Mutating a minibinder against HypB

The starting design is an 86-residue minibinder that sits against the bacterial hydrogenase maturation factor HypB, pairing its first strand with the target's N-terminal strand.

Target sequence: MHDIIINEKILSKNMEIAAENRERLKNKGIFTINLISSPGSGKTALVEKTVEALKDEIKVAVIEGDIQGDLDTQRLMKFGIPVRQINTGRSCHLDAHMIRHTLPGLFDQGEIDFLIIENVGNMVCPAEYDLGEDLKVSVMSVTEGDDKPLKYPAMFHASNYLLINKVDLHPYTNFDLERAKANALKMNPELKIFETSCTEGTGIEKWIDEMRGKLADKPKD

Starting binder sequence: MRRRMRVHYLGNVYDFEEVEESEVEDVLIAFGQSKDYELIYVHDDDEAIIYQIMFRDKDGELYLVVYVREASQYDDFEAFVFRRIR

Structure prediction before any mutation:
Amino acid sequence: MHDIIINEKILSKNMEIAAENRERLKNKGIFTINLISSPGSGKTALVEKTVEALKDEIKVAVIEGDIQGDLDTQRLMKFGIPVRQINTGRSCHLDAHMIRHTLPGLFDQGEIDFLIIENVGNMVCPAEYDLGEDLKVSVMSVTEGDDKPLKYPAMFHASNYLLINKVDLHPYTNFDLERAKANALKMNPELKIFETSCTEGTGIEKWIDEMRGKLADKPKD
Amino acid sequence: MRRRMRVHYLGNVYDFEEVEESEVEDVLIAFGQSKDYELIYVHDDDEAIIYQIMFRDKDGELYLVVYVREASQYDDFEAFVFRRIR
Repeated sequence: MHDIIINEKILSKNMEIAAENRERLKNKGIFTINLISSPGSGKTALVEKTVEALKDEIKVAVIEGDIQGDLDTQRLMKFGIPVRQINTGRSCHLDAHMIRHTLPGLFDQGEIDFLIIENVGNMVCPAEYDLGEDLKVSVMSVTEGDDKPLKYPAMFHASNYLLINKVDLHPYTNFDLERAKANALKMNPELKIFETSCTEGTGIEKWIDEMRGKLADKPKD
Repeated sequence: MRRRMRVHYLGNVYDFEEVEESEVEDVLIAFGQSKDYELIYVHDDDEAIIYQIMFRDKDGELYLVVYVREASQYDDFEAFVFRRIR
């Protein structure tokens, strides 16, 4: 029998800082989403498509929470938007302190209406840490198992949206799309699910329109 | 045969026993539907990452979910599920 001794709640400090972040972002009129996914889900391509579609109509900014070299950050910076990269080191997730530390440098780059936080590619750790965002967005691909919602329920429970990406590859997989949706809805009946392909553009405009709707509904002051 | 774990959390002691394989899916569904769960433990070193989550299902039954992954790999976490016995 293994004994584990835990004398304090491990997320208490993060929750306090997330509340500070949330207030700061709200006071600046910034709508914020937190994208979480497995590695290789196509999350970065979705961020780029979202920025490309919205950058000429709203002030978009991105925080990237992983090291894949500077190439992803440099591509986003070429859109002329504020971008900051957080090196998480060995950490499998972002936390609220990292966000708090990053926000001033991001604000110095320009005004922001919409902040996209691209979290570390992990299906467990990022679901547990509030960053101060308004919404969580989960991304998975048809190249993964359609039973992932049953194995990692917290990710889907915590999310407002699920993007099932790379649907152009669906005919080459044994992925059961309807089963994946049913499993995800068992975890969160209010989950809104989009089917997307960055390569073929499937579902991207519907996703962008959903974000436009959220941005139009955000309270000002 | 089934693995057991003792968890001391905030001054309380919980004894857990691993559920039968046939129960794992139903317990994870209950976890996803739970409004009463908490990340209670993180282990993160150069060999392994371990997350432990305590949750109560809709009937008040207490469970522990243990996610384990090798630190050097971006593989999926494996999940091990335990039910409180004491």

The strand pairing runs along target residues His2 to Ile6. The binder's first helix lies against target Leu150, Pro153 and His157, while its later strands and a loop meet the surface around target Cys92, Val124 and Tyr152. All structures and binding effects here are computed, not measured. Each candidate carries mutations in the binder and is compared with the baseline, the best design so far.

The first candidate, Gly32Asp/Tyr74Phe, is predicted to be strongly deleterious. In the baseline, binder Gly32 lies in the first helix and hydrogen bonds through its backbone to target His157, while loop residue Tyr74 rests on target Pro39. The candidate has no reliable pose. An aspartate may crowd the helix contact, but the two mutations cannot be separated.

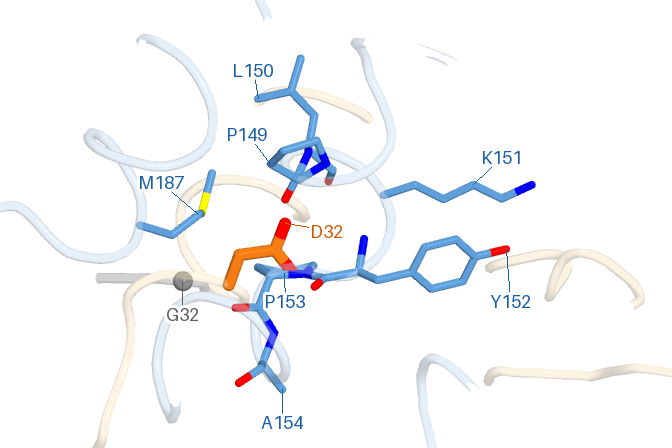
Gly32Asp, laid onto the earlier pose near target Leu150, Pro153 and Ala154, with the old side chain gray, the new one orange and target residues blue. These views use one predicted model apiece and draw its polar contacts as dashes; the description keeps to bonds found in a majority of the models.

Gly32Tyr also scores far below the baseline. Again the model cannot place the binder with confidence, and this time position 32 alone is responsible. Glycine has no side chain, so it probably lets the helix approach target His157 more closely than tyrosine or aspartate would allow.

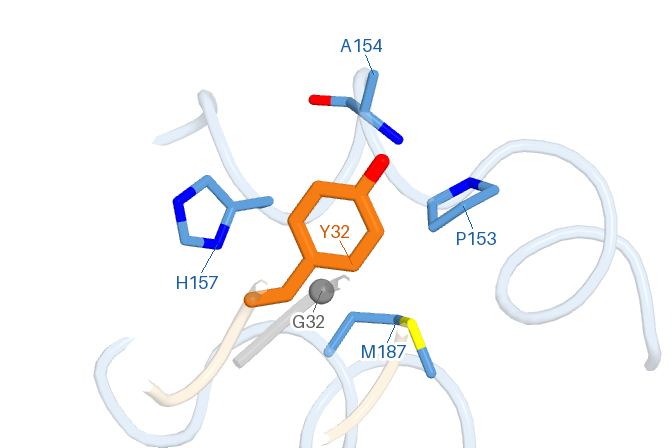
Gly32Tyr beside target Pro153, Ala154, His157 and Met187.

Leu39Ile/Ile40Met is predicted to weaken binding sharply. In the binder's third strand, Leu39 nestles among target Ile10, Leu11, Glu128 and Tyr129, and Ile40 touches target Ile6. Both replacements are hydrophobic, yet no dependable pose emerges, suggesting that shape matters at one or both positions.

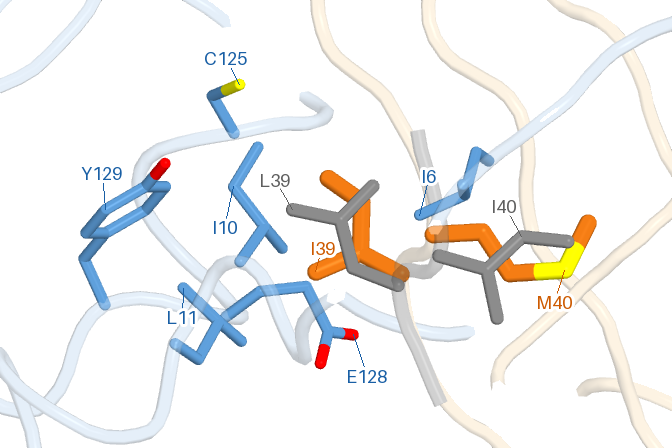
Leu39Ile/Ile40Met among target Ile6, Ile10, Leu11, Glu128 and Tyr129.

Asp44Glu is predicted to be beneficial and becomes the baseline. The aspartate, also in the third strand, only grazes target Arg90 and Ser91. Glutamate keeps the charge but is one methylene longer, and it hydrogen bonds to target His93. That reach may explain the gain, along with new contacts from binder Leu28 to target Lys151 and binder Tyr51 to target Tyr129.

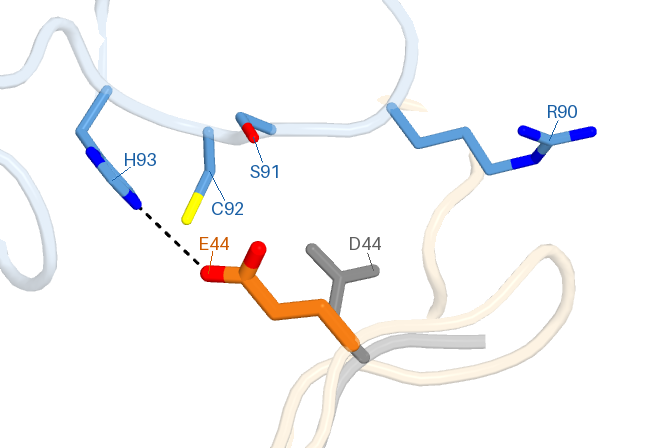
Asp44Glu beside target Arg90, Ser91, Cys92 and His93.

Asp76Asn comes out neutral in the prediction, so the aspartate stays. This binder loop residue forms a salt bridge with target Lys148, whereas the uncharged asparagine merely brushes target Tyr152. The bridge seems to add little, perhaps because water competes for both charges.

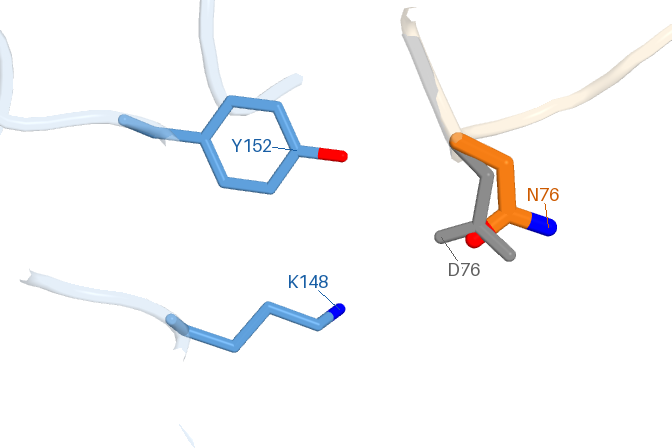
Asp76Asn near target Lys148 and Tyr152.

Arg4Trp/Glu38Arg scores below the baseline. In the binder's first strand, Arg4 lies against target Met1, but tryptophan finds no lasting partner. In the third strand, Glu38 hardly reaches target Lys9, while arginine forms a salt bridge with target Glu8. The pose shifts, and binder Arg6 loses its backbone pairing with target His2, which may outweigh the new bridge.

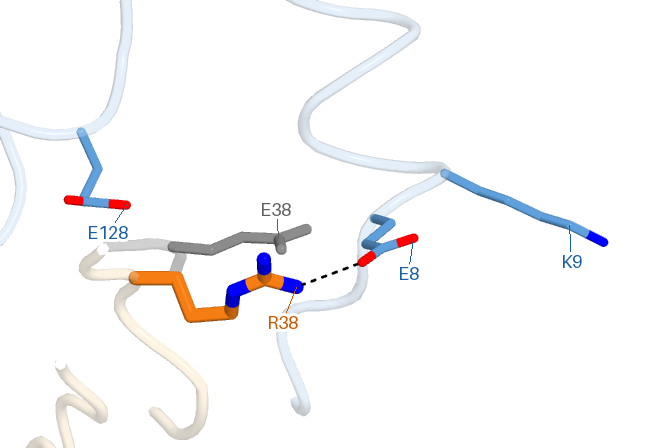
Glu38Arg near target Glu8, Lys9 and Glu128.

Glu44Lys is predicted to weaken binding. The lysine gives up the hydrogen bond to target His93 and instead lies along target Arg90, bonding to its backbone. Binder Tyr51 also loses its bond to His93. A positive charge plausibly suits this arginine-bearing loop less well than a negative one.

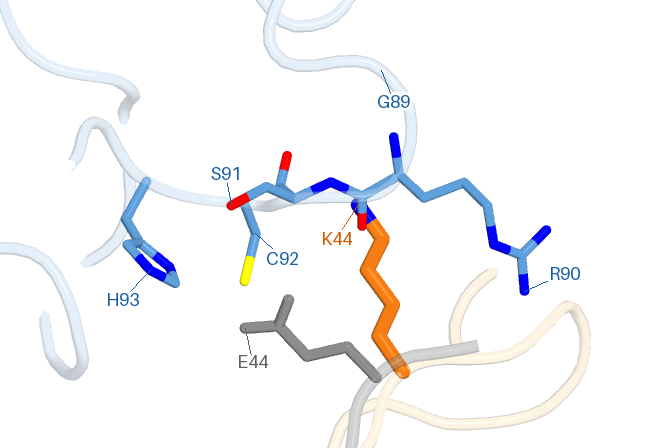
Glu44Lys beside target Arg90, Ser91, Cys92 and His93.

With Tyr9Leu/Ile53Met, the predicted effect is neutral, and neither mutation is kept. Leucine covers target Ile6 from the binder's first strand, as tyrosine did. In the fourth strand, methionine settles against target Glu128, which isoleucine scarcely reached. Binder Tyr37 also engages Glu128, but binder Tyr41 leaves target Ile6, so gains and losses may cancel.

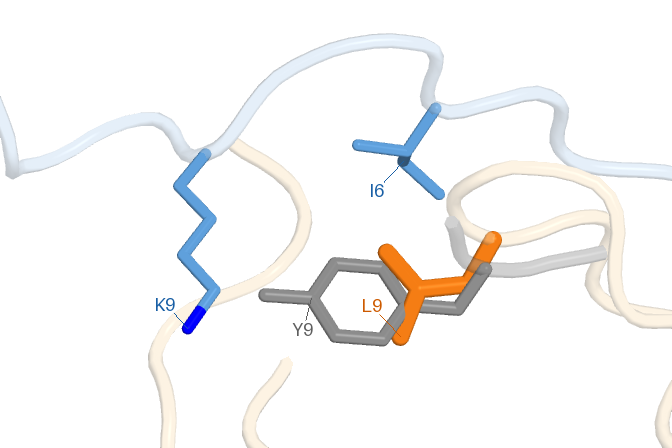
Tyr9Leu near target Ile6 and Lys9.

Leu10Asp/Asp75Gln is predicted to be deleterious. Binder Leu10, just past the first strand, pairs its backbone with target Ile6 and lies across target Asn7, Glu8 and Lys9. Aspartate keeps only Lys9, now through a salt bridge. In the later binder loop, Gln75 reaches target Pro39, where Asp75 had no stable contact. The lost pairing and packing at position 10 are a plausible cause, though neither mutation is tried alone.

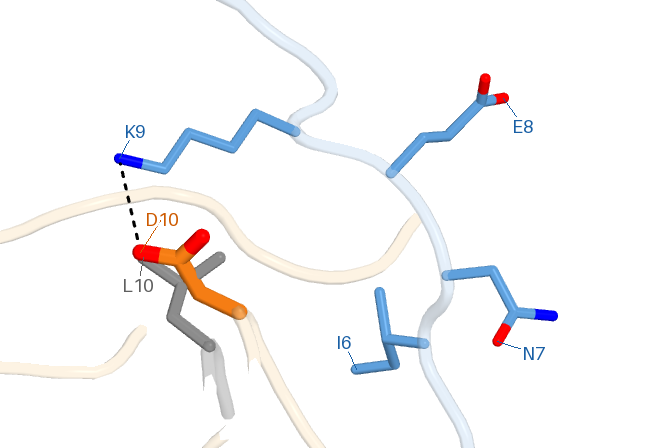
Leu10Asp alongside target Ile6, Asn7, Glu8 and Lys9.

Val7Ile/Phe77Met scores above the baseline and replaces it. In the binder's first strand, valine only skims target Ile4 and Ile6, whereas the larger isoleucine packs against Ile4. At loop position 77, methionine retains phenylalanine's contact with target Val124 and backbone hydrogen bond to target Tyr152, but lets go of target Asn122 and Cys125. Closer hydrophobic packing between the paired strands could explain the gain, although the mutations arrive together.

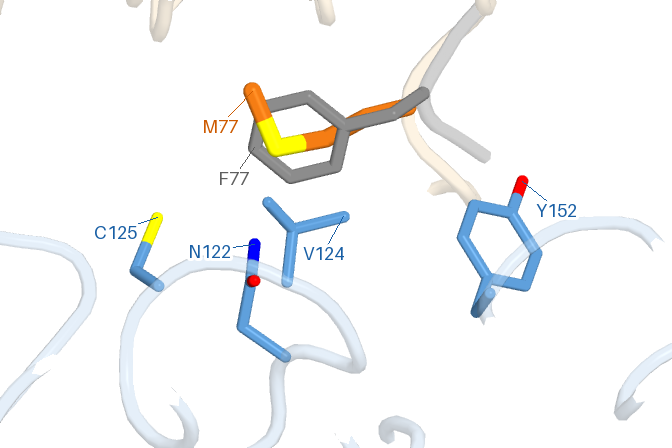
Phe77Met near target Asn122, Val124, Cys125 and Tyr152.

Glu38Arg, now on its own, is predicted to be strongly deleterious. The arginine again forms a salt bridge with target Glu8, and it also touches target Leu11. Once more the pose shifts: binder Arg4 and Arg6 leave target Met1, and Arg6 unpairs from target His2. An attractive local charge pair appears to come at the expense of the strand pairing.

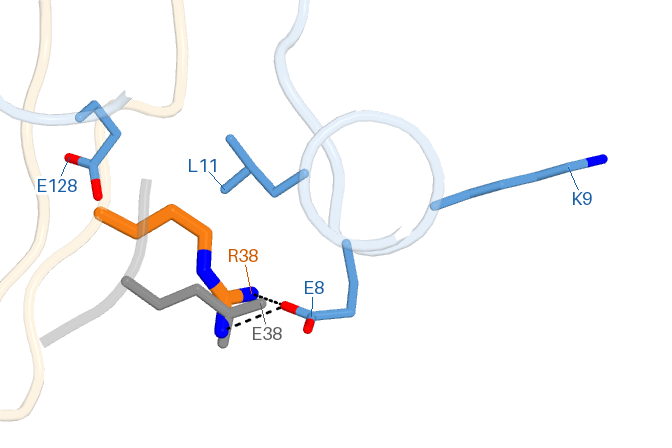
Glu38Arg near target Glu8, Lys9, Leu11 and Glu128.

For Tyr51Val the prediction is neutral, and tyrosine remains. From the binder's fourth strand, it spans target Cys92, Val124, Cys125, Glu128 and Tyr129 and hydrogen bonds to target His93. Valine keeps only Val124, while binder Glu44 gains a bond to the backbone of target Cys92. The contacts do not readily explain why so much can be lost at no apparent cost.

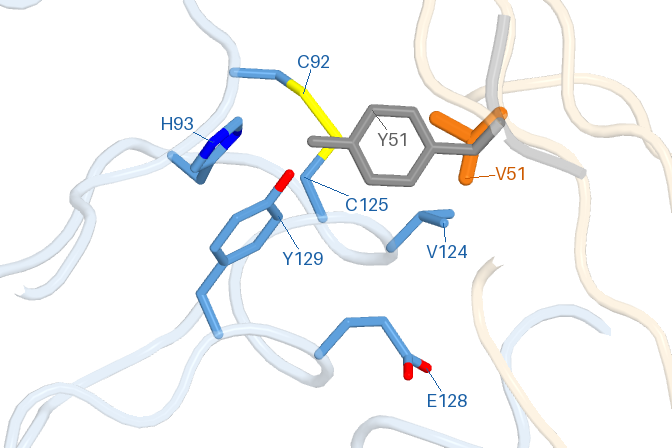
Tyr51Val among target Cys92, His93, Val124, Cys125, Glu128 and Tyr129.

Tyr67Phe is predicted to weaken binding. In the binder's fifth strand, either ring packs against target Val124 and Tyr152, but only tyrosine has a hydroxyl to hydrogen bond with the backbone of target Lys151. Since that group is the sole chemical difference, the bond probably matters.

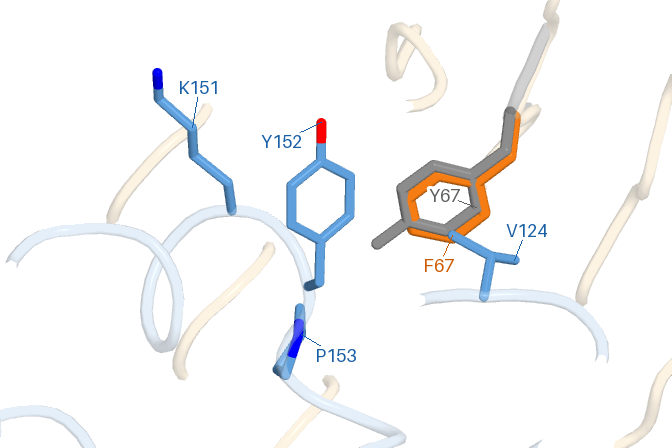
Tyr67Phe beside target Val124, Lys151, Tyr152 and Pro153.

Tyr67Met falls far below the baseline, and the model finds no convincing pose. Methionine lacks both the hydroxyl and the flat ring. Its larger predicted penalty, compared with phenylalanine, suggests that aromatic packing against target Val124 and Tyr152 contributes too.

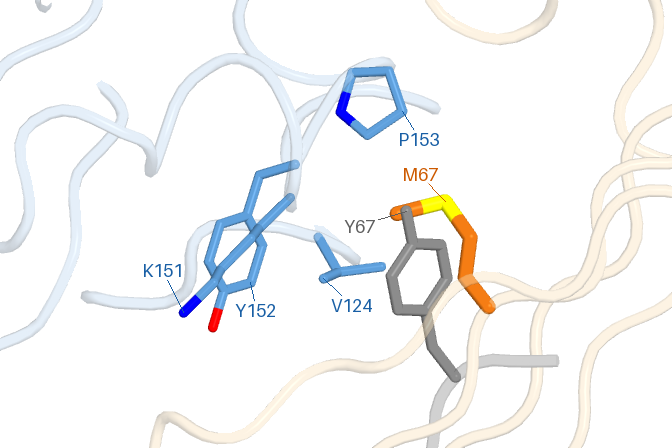
Tyr67Met beside target Val124, Lys151, Tyr152 and Pro153.

Tyr37Phe/Tyr67Trp is predicted to weaken binding greatly. Binder Tyr37, in the third strand, has only a glancing contact with target Glu128 in the baseline, and the candidate's placement is too uncertain to read new contacts. Tryptophan may be too bulky for position 67 and cannot reproduce tyrosine's hydroxyl, but Tyr37Phe could share the blame.

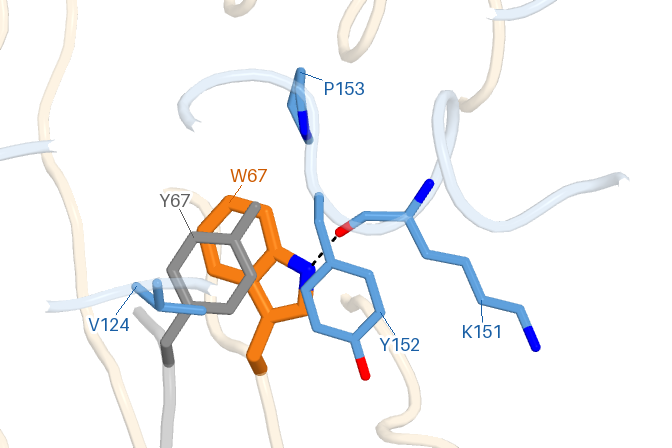
Tyr67Trp beside target Val124, Lys151, Tyr152 and Pro153.

Glu38Gln/Glu44Asp scores well below the baseline. Gln38 remains as marginal to target Lys9 as the glutamate was. Asp44 trades the baseline's hydrogen bond to target Ser91 for a salt bridge and backbone hydrogen bond with target Arg90. The drop agrees with the earlier preference for glutamate at 44, but these contacts do not explain its size, and losing the charge at 38 may contribute.

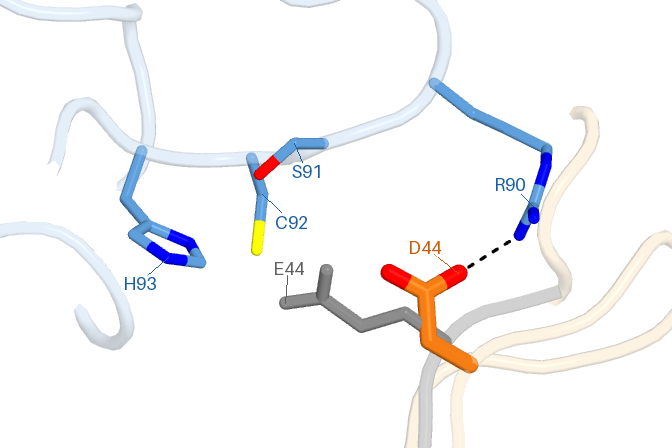
Glu44Asp beside target Arg90, Ser91, Cys92 and His93.

Gln52Ile/Met77Phe is predicted to strengthen binding and is carried forward. Binder position 52 only skims target Ile4 with either residue, although isoleucine generally suits a strand such as this one. The restored Phe77 extends beyond target Val124 to pack against Asn122 and Tyr152, and adds a backbone hydrogen bond to target Lys151. Either mutation could be responsible. Because both directions of the swap at 77 occur in improved pairs, neither residue is shown to be superior there.

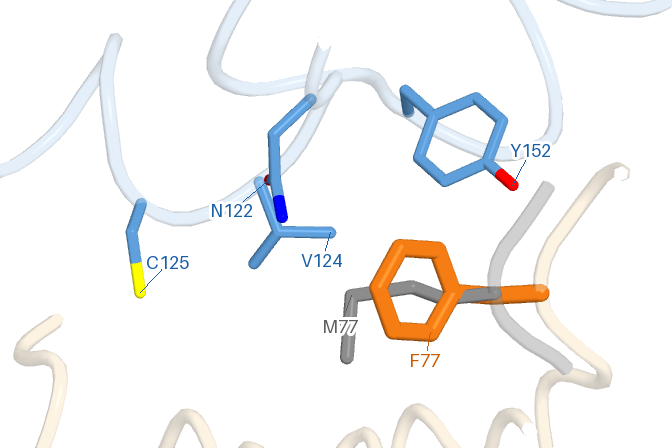
Met77Phe near target Asn122, Val124, Cys125 and Tyr152.

Tyr74Asn is predicted to be neutral and is not adopted. The binder's tyrosine rests on target Pro39, whereas the smaller asparagine holds no steady contact. This loop contact seems dispensable, which points toward Gly32Asp as the likelier problem in the first candidate.

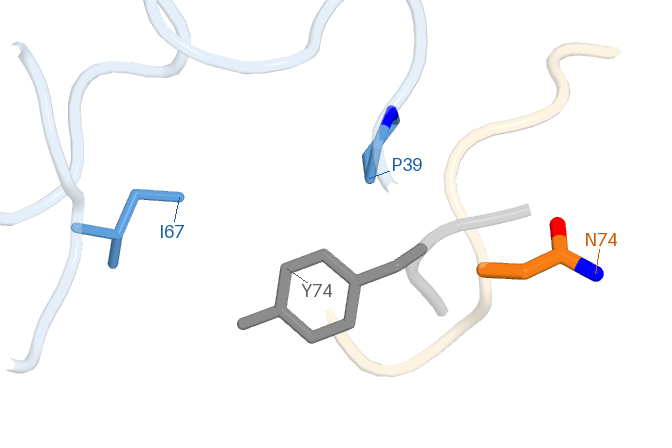
Tyr74Asn near target Pro39 and Ile67.

The best design is therefore the starting binder with Val7Ile/Asp44Glu/Gln52Ile, position 77 having returned to phenylalanine. It scores far above the start, and its interface is predicted with confidence.

Final binder sequence: MRRRMRIHYLGNVYDFEEVEESEVEDVLIAFGQSKDYELIYVHEDDEAIIYIIMFRDKDGELYLVVYVREASQYDDFEAFVFRRIR

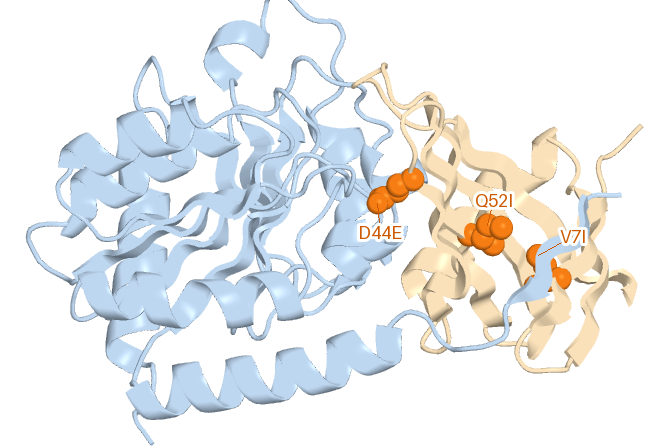
The final complex, with the target pale blue, the binder pale orange and side chains that differ from the start shown as orange spheres.

Against HypB, the predictions favor an unbroken backbone pairing from binder residues 4 to 10 along target His2 to Ile6. Hydrophobic side chains support this region: the best design has binder Ile7 on target Ile4, Leu10 across target Asn7 to Lys9, Leu39 on target Ile10 and Ile40 on target Ile6, though these positions are only mutated in pairs.

The clearest preferences are for glycine at binder position 32, near target His157, and tyrosine at 67, with its ring on target Val124 and Tyr152 and its hydroxyl at the backbone of target Lys151. Position 44 favors the length and charge of glutamate, whose partner varies along target Ser91 to His93. Phenylalanine or methionine at 77 covers target Val124, while binder positions 51, 74 and 76 each tolerate a substitution that removes contacts.

The predictions argue against bulk at binder position 32, replacing the tyrosine at 67, lysine at 44 and arginine at 38. They do not favor a new salt bridge when it comes with a loss of strand pairing.